The surface to be bound on this glyoxalase family protein from Teredinibacter turnerae is made largely of loops, with hydrophobic side chains lying among charged and polar ones. A binder has to cover the former while leaving the latter either water or a suitable partner. All structures and binding effects here are computational predictions, with no experimental measurement behind them.

Target sequence: MKAYLEHLNIHVTQLDAIAEFISTAIPAFKVRFDSGTSCDERWLHIGDEQHYFALYQATEAANARKNYGNTPGLNHVGIVVEEEVANLRKRLLKAGYTETTIENFHPARKRIYFADPDGNDWEFIQYLHADPVLRNSYDDAKTN

Starting binder, a 77-residue minibinder: GLKIVDGFQFLFEHKGDEYEVTVMVIRDTKEDGSIVYTVSFAVAGKIVEIEFDTKAEADAYIASDDKKDLLRATIDQ

Co-folded model of the target and the binder:
Amino acid sequence: MKAYLEHLNIHVTQLDAIAEFISTAIPAFKVRFDSGTSCDERWLHIGDEQHYFALYQATEAANARKNYGNTPGLNHVGIVVEEEVANLRKRLLKAGYTETTIENFHPARKRIYFADPDGNDWEFIQYLHADPVLRNSYDDAKTN
Amino acid sequence: GLKIVDGFQFLFEHKGDEYEVTVMVIRDTKEDGSIVYTVSFAVAGKIVEIEFDTKAEADAYIASDDKKDLLRATIDQ
Repeated sequence: MKAYLEHLNIHVTQLDAIAEFISTAIPAFKVRFDSGTSCDERWLHIGDEQHYFALYQATEAANARKNYGNTPGLNHVGIVVEEEVANLRKRLLKAGYTETTIENFHPARKRIYFADPDGNDWEFIQYLHADPVLRNSYDDAKTN
Repeated sequence: GLKIVDGFQFLFEHKGDEYEVTVMVIRDTKEDGSIVYTVSFAVAGKIVEIEFDTKAEADAYIASDDKKDLLRATIDQ
């Protein structure tokens, strides 16, 4: 039996807007359960049968942390997609989301980044080869 | 073992549509010391590969018009 990353649990200030971002980026992810608007600390699970995000409504607005700053914490979430990233990019831009991609060429993968409505950063990856030696190659990390 | 020795992207027109083609050149050094170069094209969610004996032959193929029929066939699969 091997371990795998099943879910992340995150607090959000805009629960429905974050769920909408996730379902727009990952159309197979649906709300699996919603604790409801009557719940003091509303929460929901959005995902498929195997993987999901647990979103918890923040009850106080305290979010001064910058992504990629000097404060410990998550900088982004990385999601492998099985579609052309150009199509995903068009879909997210049409929905009004902000792209945060910086230059990142690699011959065995394509990567784009988007901010969600709370400013969390999301990475979407399309792999261009099945072989892990190639898809995970660090050879060009020194040149870029 | 496998090593990426070149990579780049270019735009390719086919039947009025524009496609981003990603090229990867792979050097495969076999256990007996022999070397094969593979050119991998990724386009339209598909991958097609061609092997060459030398890097120079791989580079010449990439620069030639011969790859266009391969790319068109790959897109149309």

The binder presents four strands and a loop to the site. Each variant is compared with its parent, the best design up to that point.

A44G trims a binder loop residue that only grazes the target's E84. With this change, the binder is predicted to bind about as before. The glycine still brushes E84, and the salt bridge from binder K3 to target D139 is lost. The methyl group seems to matter little here, and the starting design remains the parent.

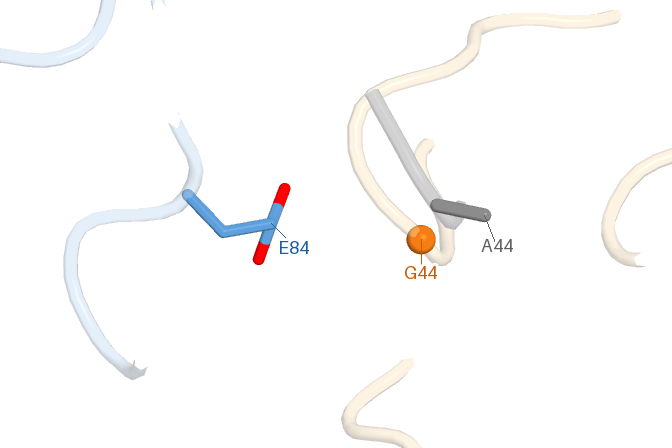
A44G beside target E84, with the old side chain in gray, the new one in orange and target residues in blue. In every panel, a dashed line is a polar contact in that particular model; the text follows the consensus of the predictions, so the two can differ.

L2Y replaces a leucine in the binder's first strand that rests against target D131 and L134. It renders the binder less potent in the prediction. The tyrosine keeps both neighbors and also reaches V133, so touching more of the target is not enough; a flat ring may fit here less well than a branched aliphatic chain.

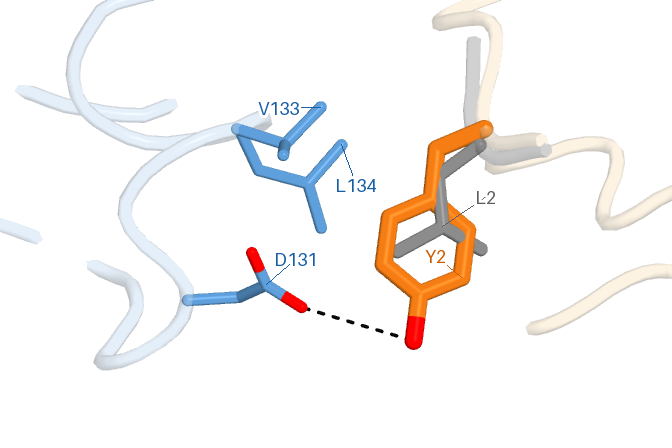
L2Y with target D131, V133 and L134.

G45L puts a side chain on a loop glycine whose backbone hydrogen-bonds to target E84. This variant is predicted to bind more avidly than the parent. The leucine keeps that bond and lies against E83 and E84, plausibly using the methylene groups that even a glutamate offers for packing. Elsewhere, binder I4 gains a backbone hydrogen bond to D139 and binder M24 reaches L134, although K3 loses its salt bridge. G45L is carried forward.

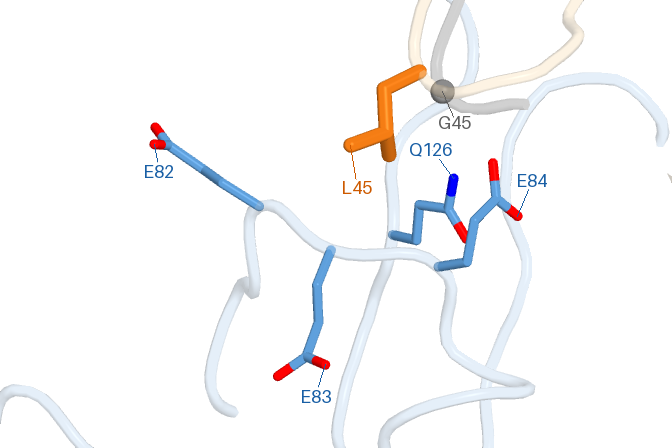
G45L with target E82, E83, E84 and Q126.

L2T/K3G shortens two first-strand residues, which in this parent pack against target L134 and D139, respectively. Making both changes is expected to weaken binding. The threonine touches V133 and L134, but the glycine has no lasting contact, and I4 loses its backbone bond to D139. The strand may be less well anchored, though either change could be responsible.

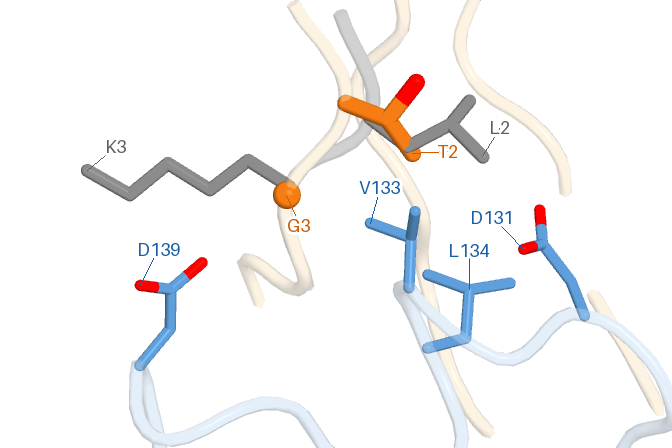
L2T/K3G with target D131, V133, L134 and D139.

K3H/A44G alters the lysine lying against target D139 and the alanine at the fringe of E84. The binder is now predicted to bind more readily. H3 hydrogen-bonds to D139 and the G44 backbone to Q126, while M24 leaves L134 and L45 gives up its backbone bond to E84. The new bonds may outweigh those losses. A44G alone made no evident difference earlier, but that was before L45 was present, so the credit stays with the pair. Both changes enter the parent.

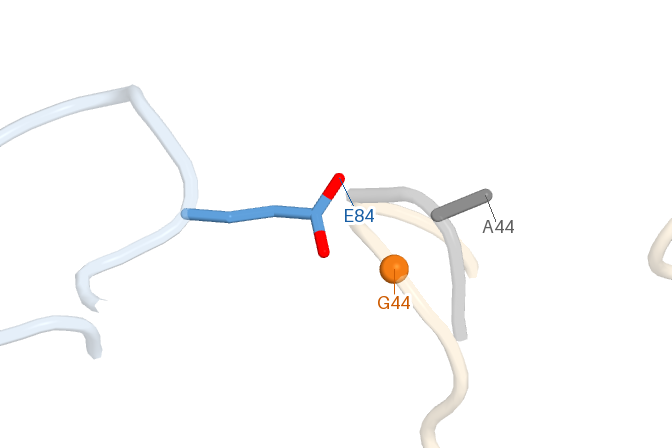
A44G near target E84.

L2G removes the side chain that sits on target L134. It renders the binder far less potent in the model. The glycine hardly reaches V133 or L134, and binder I4 also loses touch with L134. The leucine probably both covers this hydrophobic spot and steadies the strand beside it.

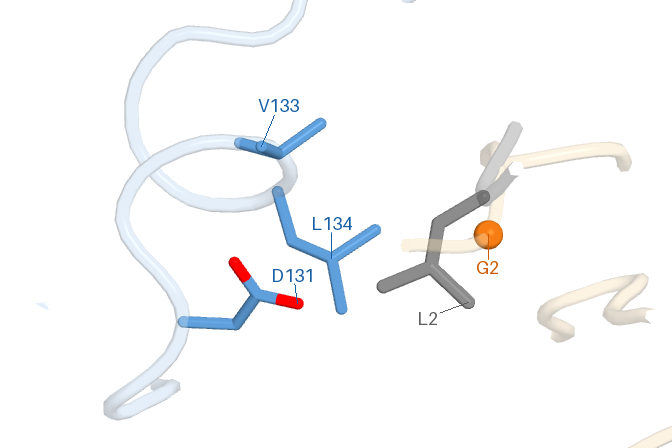
L2G with target D131, V133 and L134.

F8R/M24W changes a first-strand phenylalanine that skims target F105 and a second-strand methionine nestled against P107, A108 and H129. This variant is expected to bind much less avidly than the parent. No reliable bound arrangement emerges, so there are no new contacts to interpret. Crowding by the tryptophan is plausible, but the arginine could also be to blame.

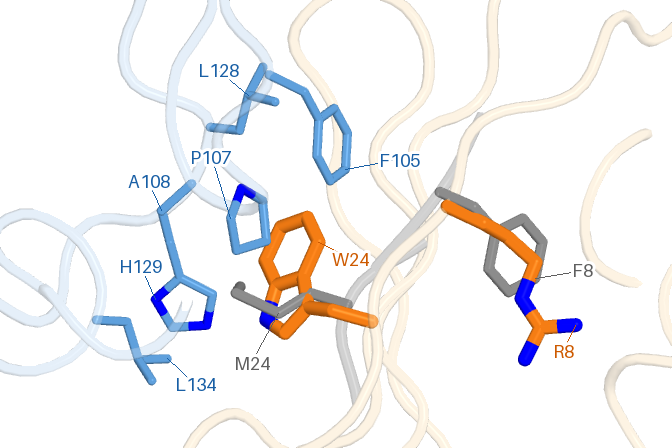
F8R/M24W with target F105, P107, A108, L128, H129 and L134.

I26M/E49T replaces a second-strand isoleucine on target L134 and a fourth-strand glutamate hydrogen-bonded to H129. Adding these changes makes the computed binding much weaker. The methionine still meets L134, whereas the threonine makes no persistent contact. Losing the bond to H129 is the visible cost, although methionine may also fit less snugly than isoleucine.

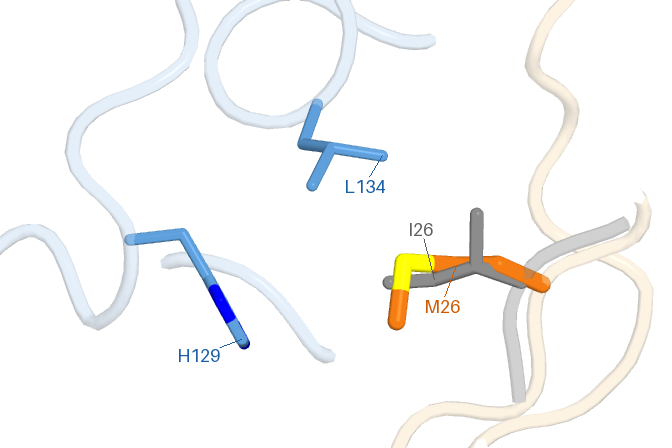
I26M with target H129 and L134.

L2Y/D6E combines tyrosine in place of the leucine on target L134 with a longer acid in place of an aspartate that just reaches A141. The binder is now expected to bind less readily. Y2 packs against D131, V133 and L134 and hydrogen-bonds to D131, M24 regains L134, and E6 has no stable partner. The added contacts do not explain the decline, but it agrees with the result for L2Y alone.

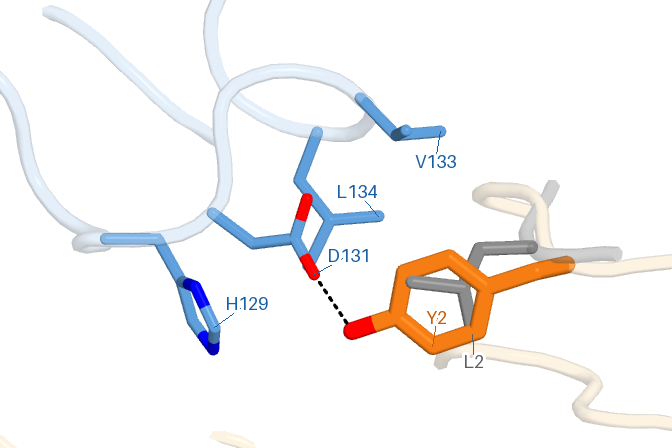
L2Y with target H129, D131, V133 and L134.

I4V/F8W shortens the first-strand isoleucine that contacts target P107, L134 and S137, and enlarges the phenylalanine at the edge of F105. The pair lowers predicted potency. The valine retains P107 and the backbone bond to D139 but loses L134 and S137. The tryptophan still only skims F105, which binder T22 now touches. Reduced packing at position 4 is a reasonable explanation, though that change is not tested alone.

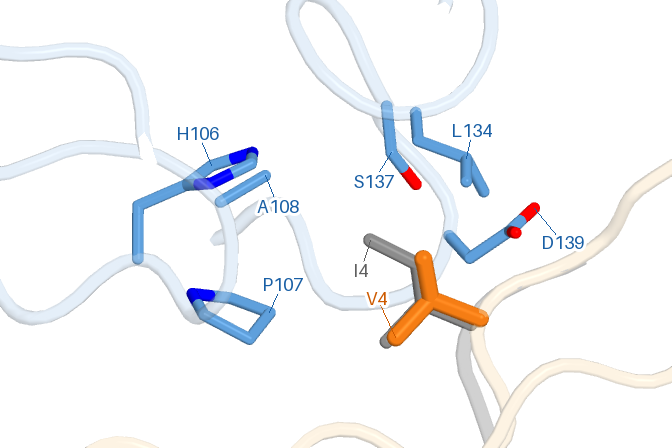
I4V with target H106, P107, A108, L134, S137 and D139.

M24F changes only the methionine against target P107, A108 and H129. This variant is predicted to bind far less avidly than the parent. The phenylalanine touches the same residues, so the identity of the partners does not account for the loss. Shape may: a slender, flexible methionine can follow a contour that a rigid ring cannot.

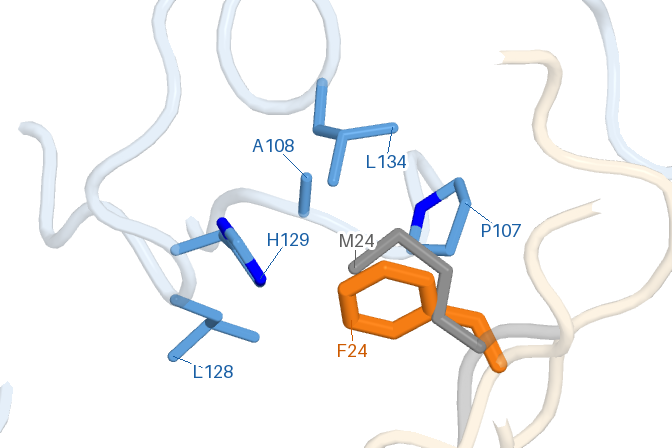
M24F with target P107, A108, L128, H129 and L134.

M24L/A42M exchanges that same methionine and lengthens a third-strand alanine resting on target L128. Together these changes are expected to weaken binding greatly. L24 keeps P107 and H129 but misses A108, M42 stays on L128, and binder I47 gains H129. Farther away, I4 loses S137 and its backbone bond to D139, and binder Q9 leaves F105. Such scattered losses suggest that the binder sits differently, through either change or both.

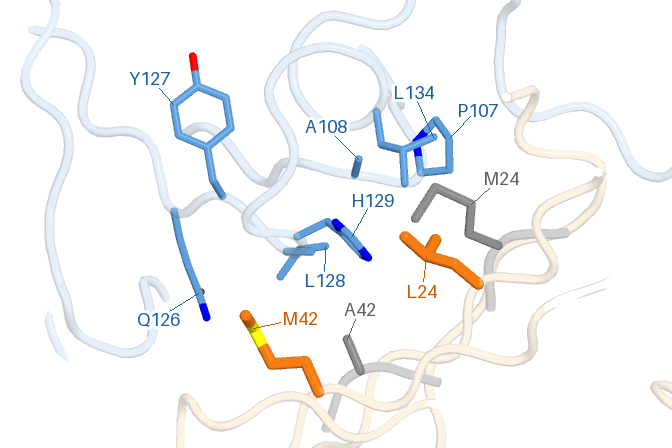
M24L/A42M with target P107, A108, Q126, Y127, L128, H129 and L134.

Q9F/E49H replaces the first-strand glutamine lying on target F105 and the glutamate bonded to H129. The resulting binder is predicted to bind less readily. F9 remains on F105 and L2 picks up D131, but H49 makes only glancing contact with H129. As with E49T, loss of that hydrogen bond accompanies the decline, although both variants carry a second change.

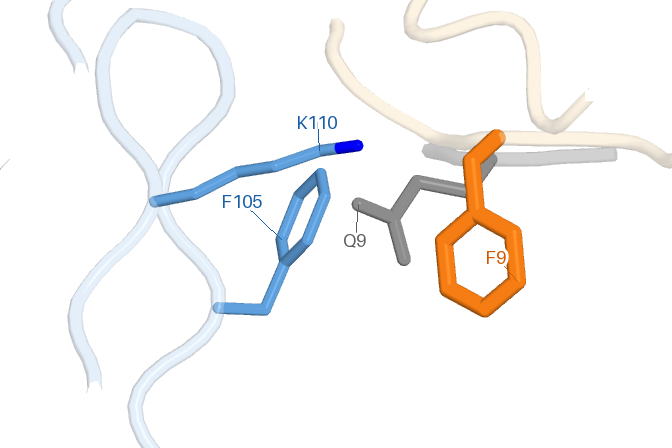
Q9F with target F105 and K110.

E20Y/A42I alters the second-strand glutamate that forms a salt bridge with target K110, along with the alanine on L128. It renders the binder far less potent by prediction, and the model finds no convincing placement. Tyrosine cannot supply the negative charge and isoleucine may crowd L128, but their effects cannot be separated.

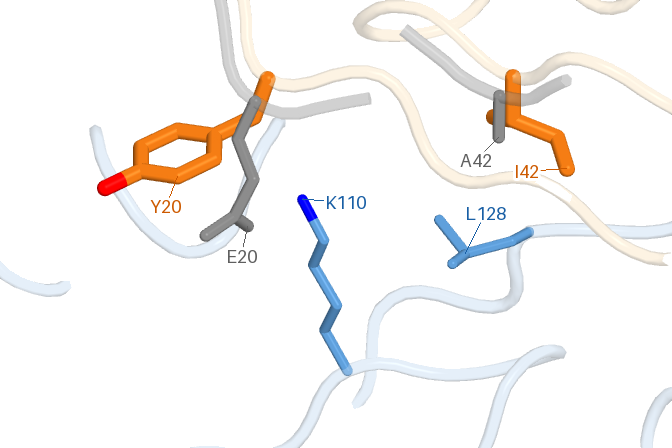
E20Y/A42I with target K110 and L128.

I4R puts a charged residue in place of the isoleucine against target P107, L134 and S137, whose backbone bonds to D139. This variant is expected to bind much less avidly than the parent, and it has no dependable docked structure. Despite the nearby aspartate, a long, charged side chain probably suits this largely hydrophobic spot poorly.

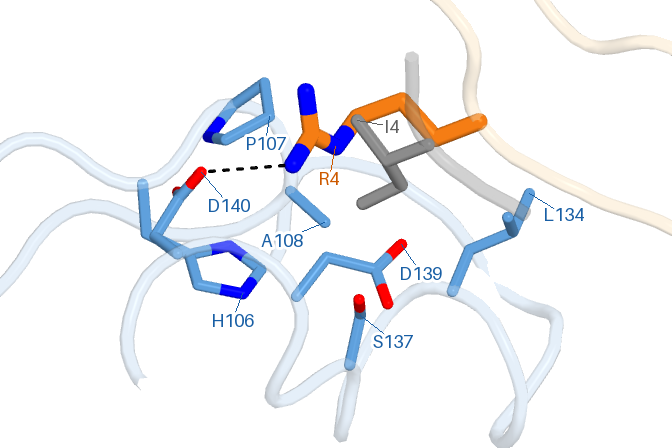
I4R with target H106, P107, A108, L134, S137, D139 and D140.

H3F replaces the histidine that hydrogen-bonds to target D139. This change makes the modelled binding weaker. The phenylalanine finds no consistent contact with the target. It keeps an aromatic ring but has no hydrogen-bond donor for the carboxylate, which suggests that the histidine's polarity is what counts.

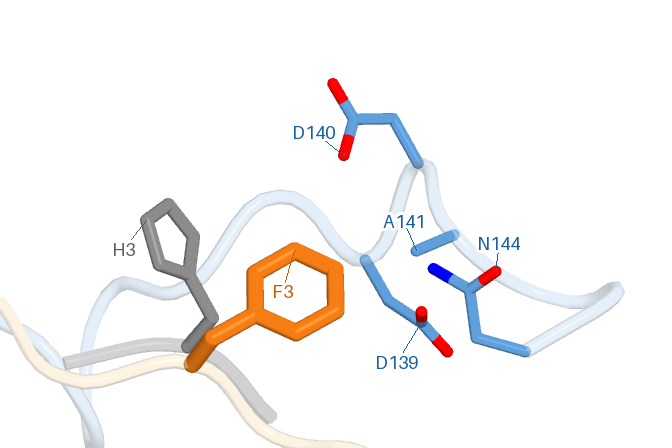
H3F with target D139, D140, A141 and N144.

A42F enlarges the alanine on target L128, this time with no accompanying change. The binder is now predicted to bind less readily. The ring packs against L128 and I47 gains H129, but the G44 backbone loses its bond to Q126. Extra bulk may displace the neighboring loop, in keeping with the poor showing of the variants containing M42 and I42.

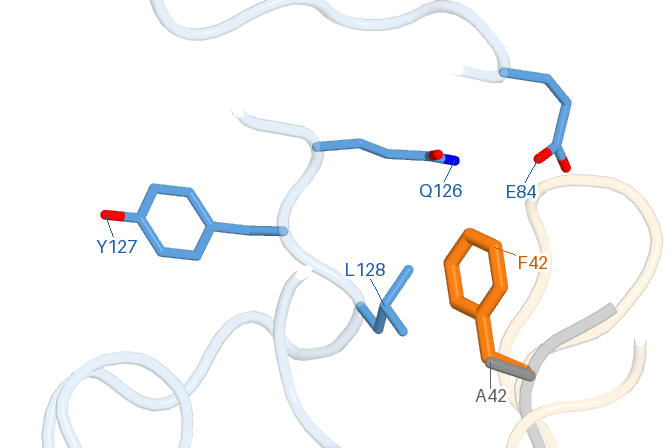
A42F with target E84, Q126, Y127 and L128.

The best design overall is K3H/A44G/G45L. It is predicted to bind far better than the starting design, and its interface is modelled with confidence.

Final binder: GLHIVDGFQFLFEHKGDEYEVTVMVIRDTKEDGSIVYTVSFAVGLKIVEIEFDTKAEADAYIASDDKKDLLRATIDQ

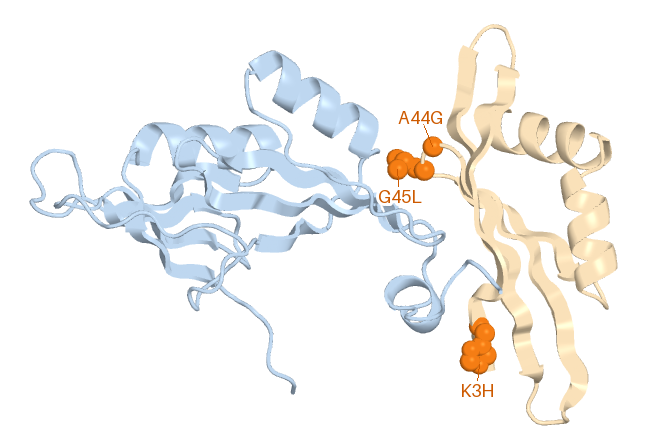
The final complex, with the target in pale blue, the binder in pale orange and side chains that differ from the start as orange spheres.

For this target, the predictions favor closely fitting, nonaromatic side chains over the hydrophobic center. Binder L2, I4 and I26 cover target L134, with I4 also reaching P107 and S137, and the flexible M24 lies against P107, A108 and H129. A small A42 sits on L128, accompanied by T22 and I47, whose alternatives are untested, while Q9 rests on F105.

Around that center, the favored design has a hydrogen-bonding histidine at position 3 for D139, and glutamates at 20 and 49 for K110 and H129, although the evidence for those glutamates comes only from paired changes. In the loop, it has leucine at 45 against E83 and E84, and glycine at 44 with its backbone bonded to Q126. The predictions argue against tyrosine or glycine at 2, arginine at 4, a ring at 24, added bulk at 42 and removal of the polar partners, even when the replacement touches as much of the target as before.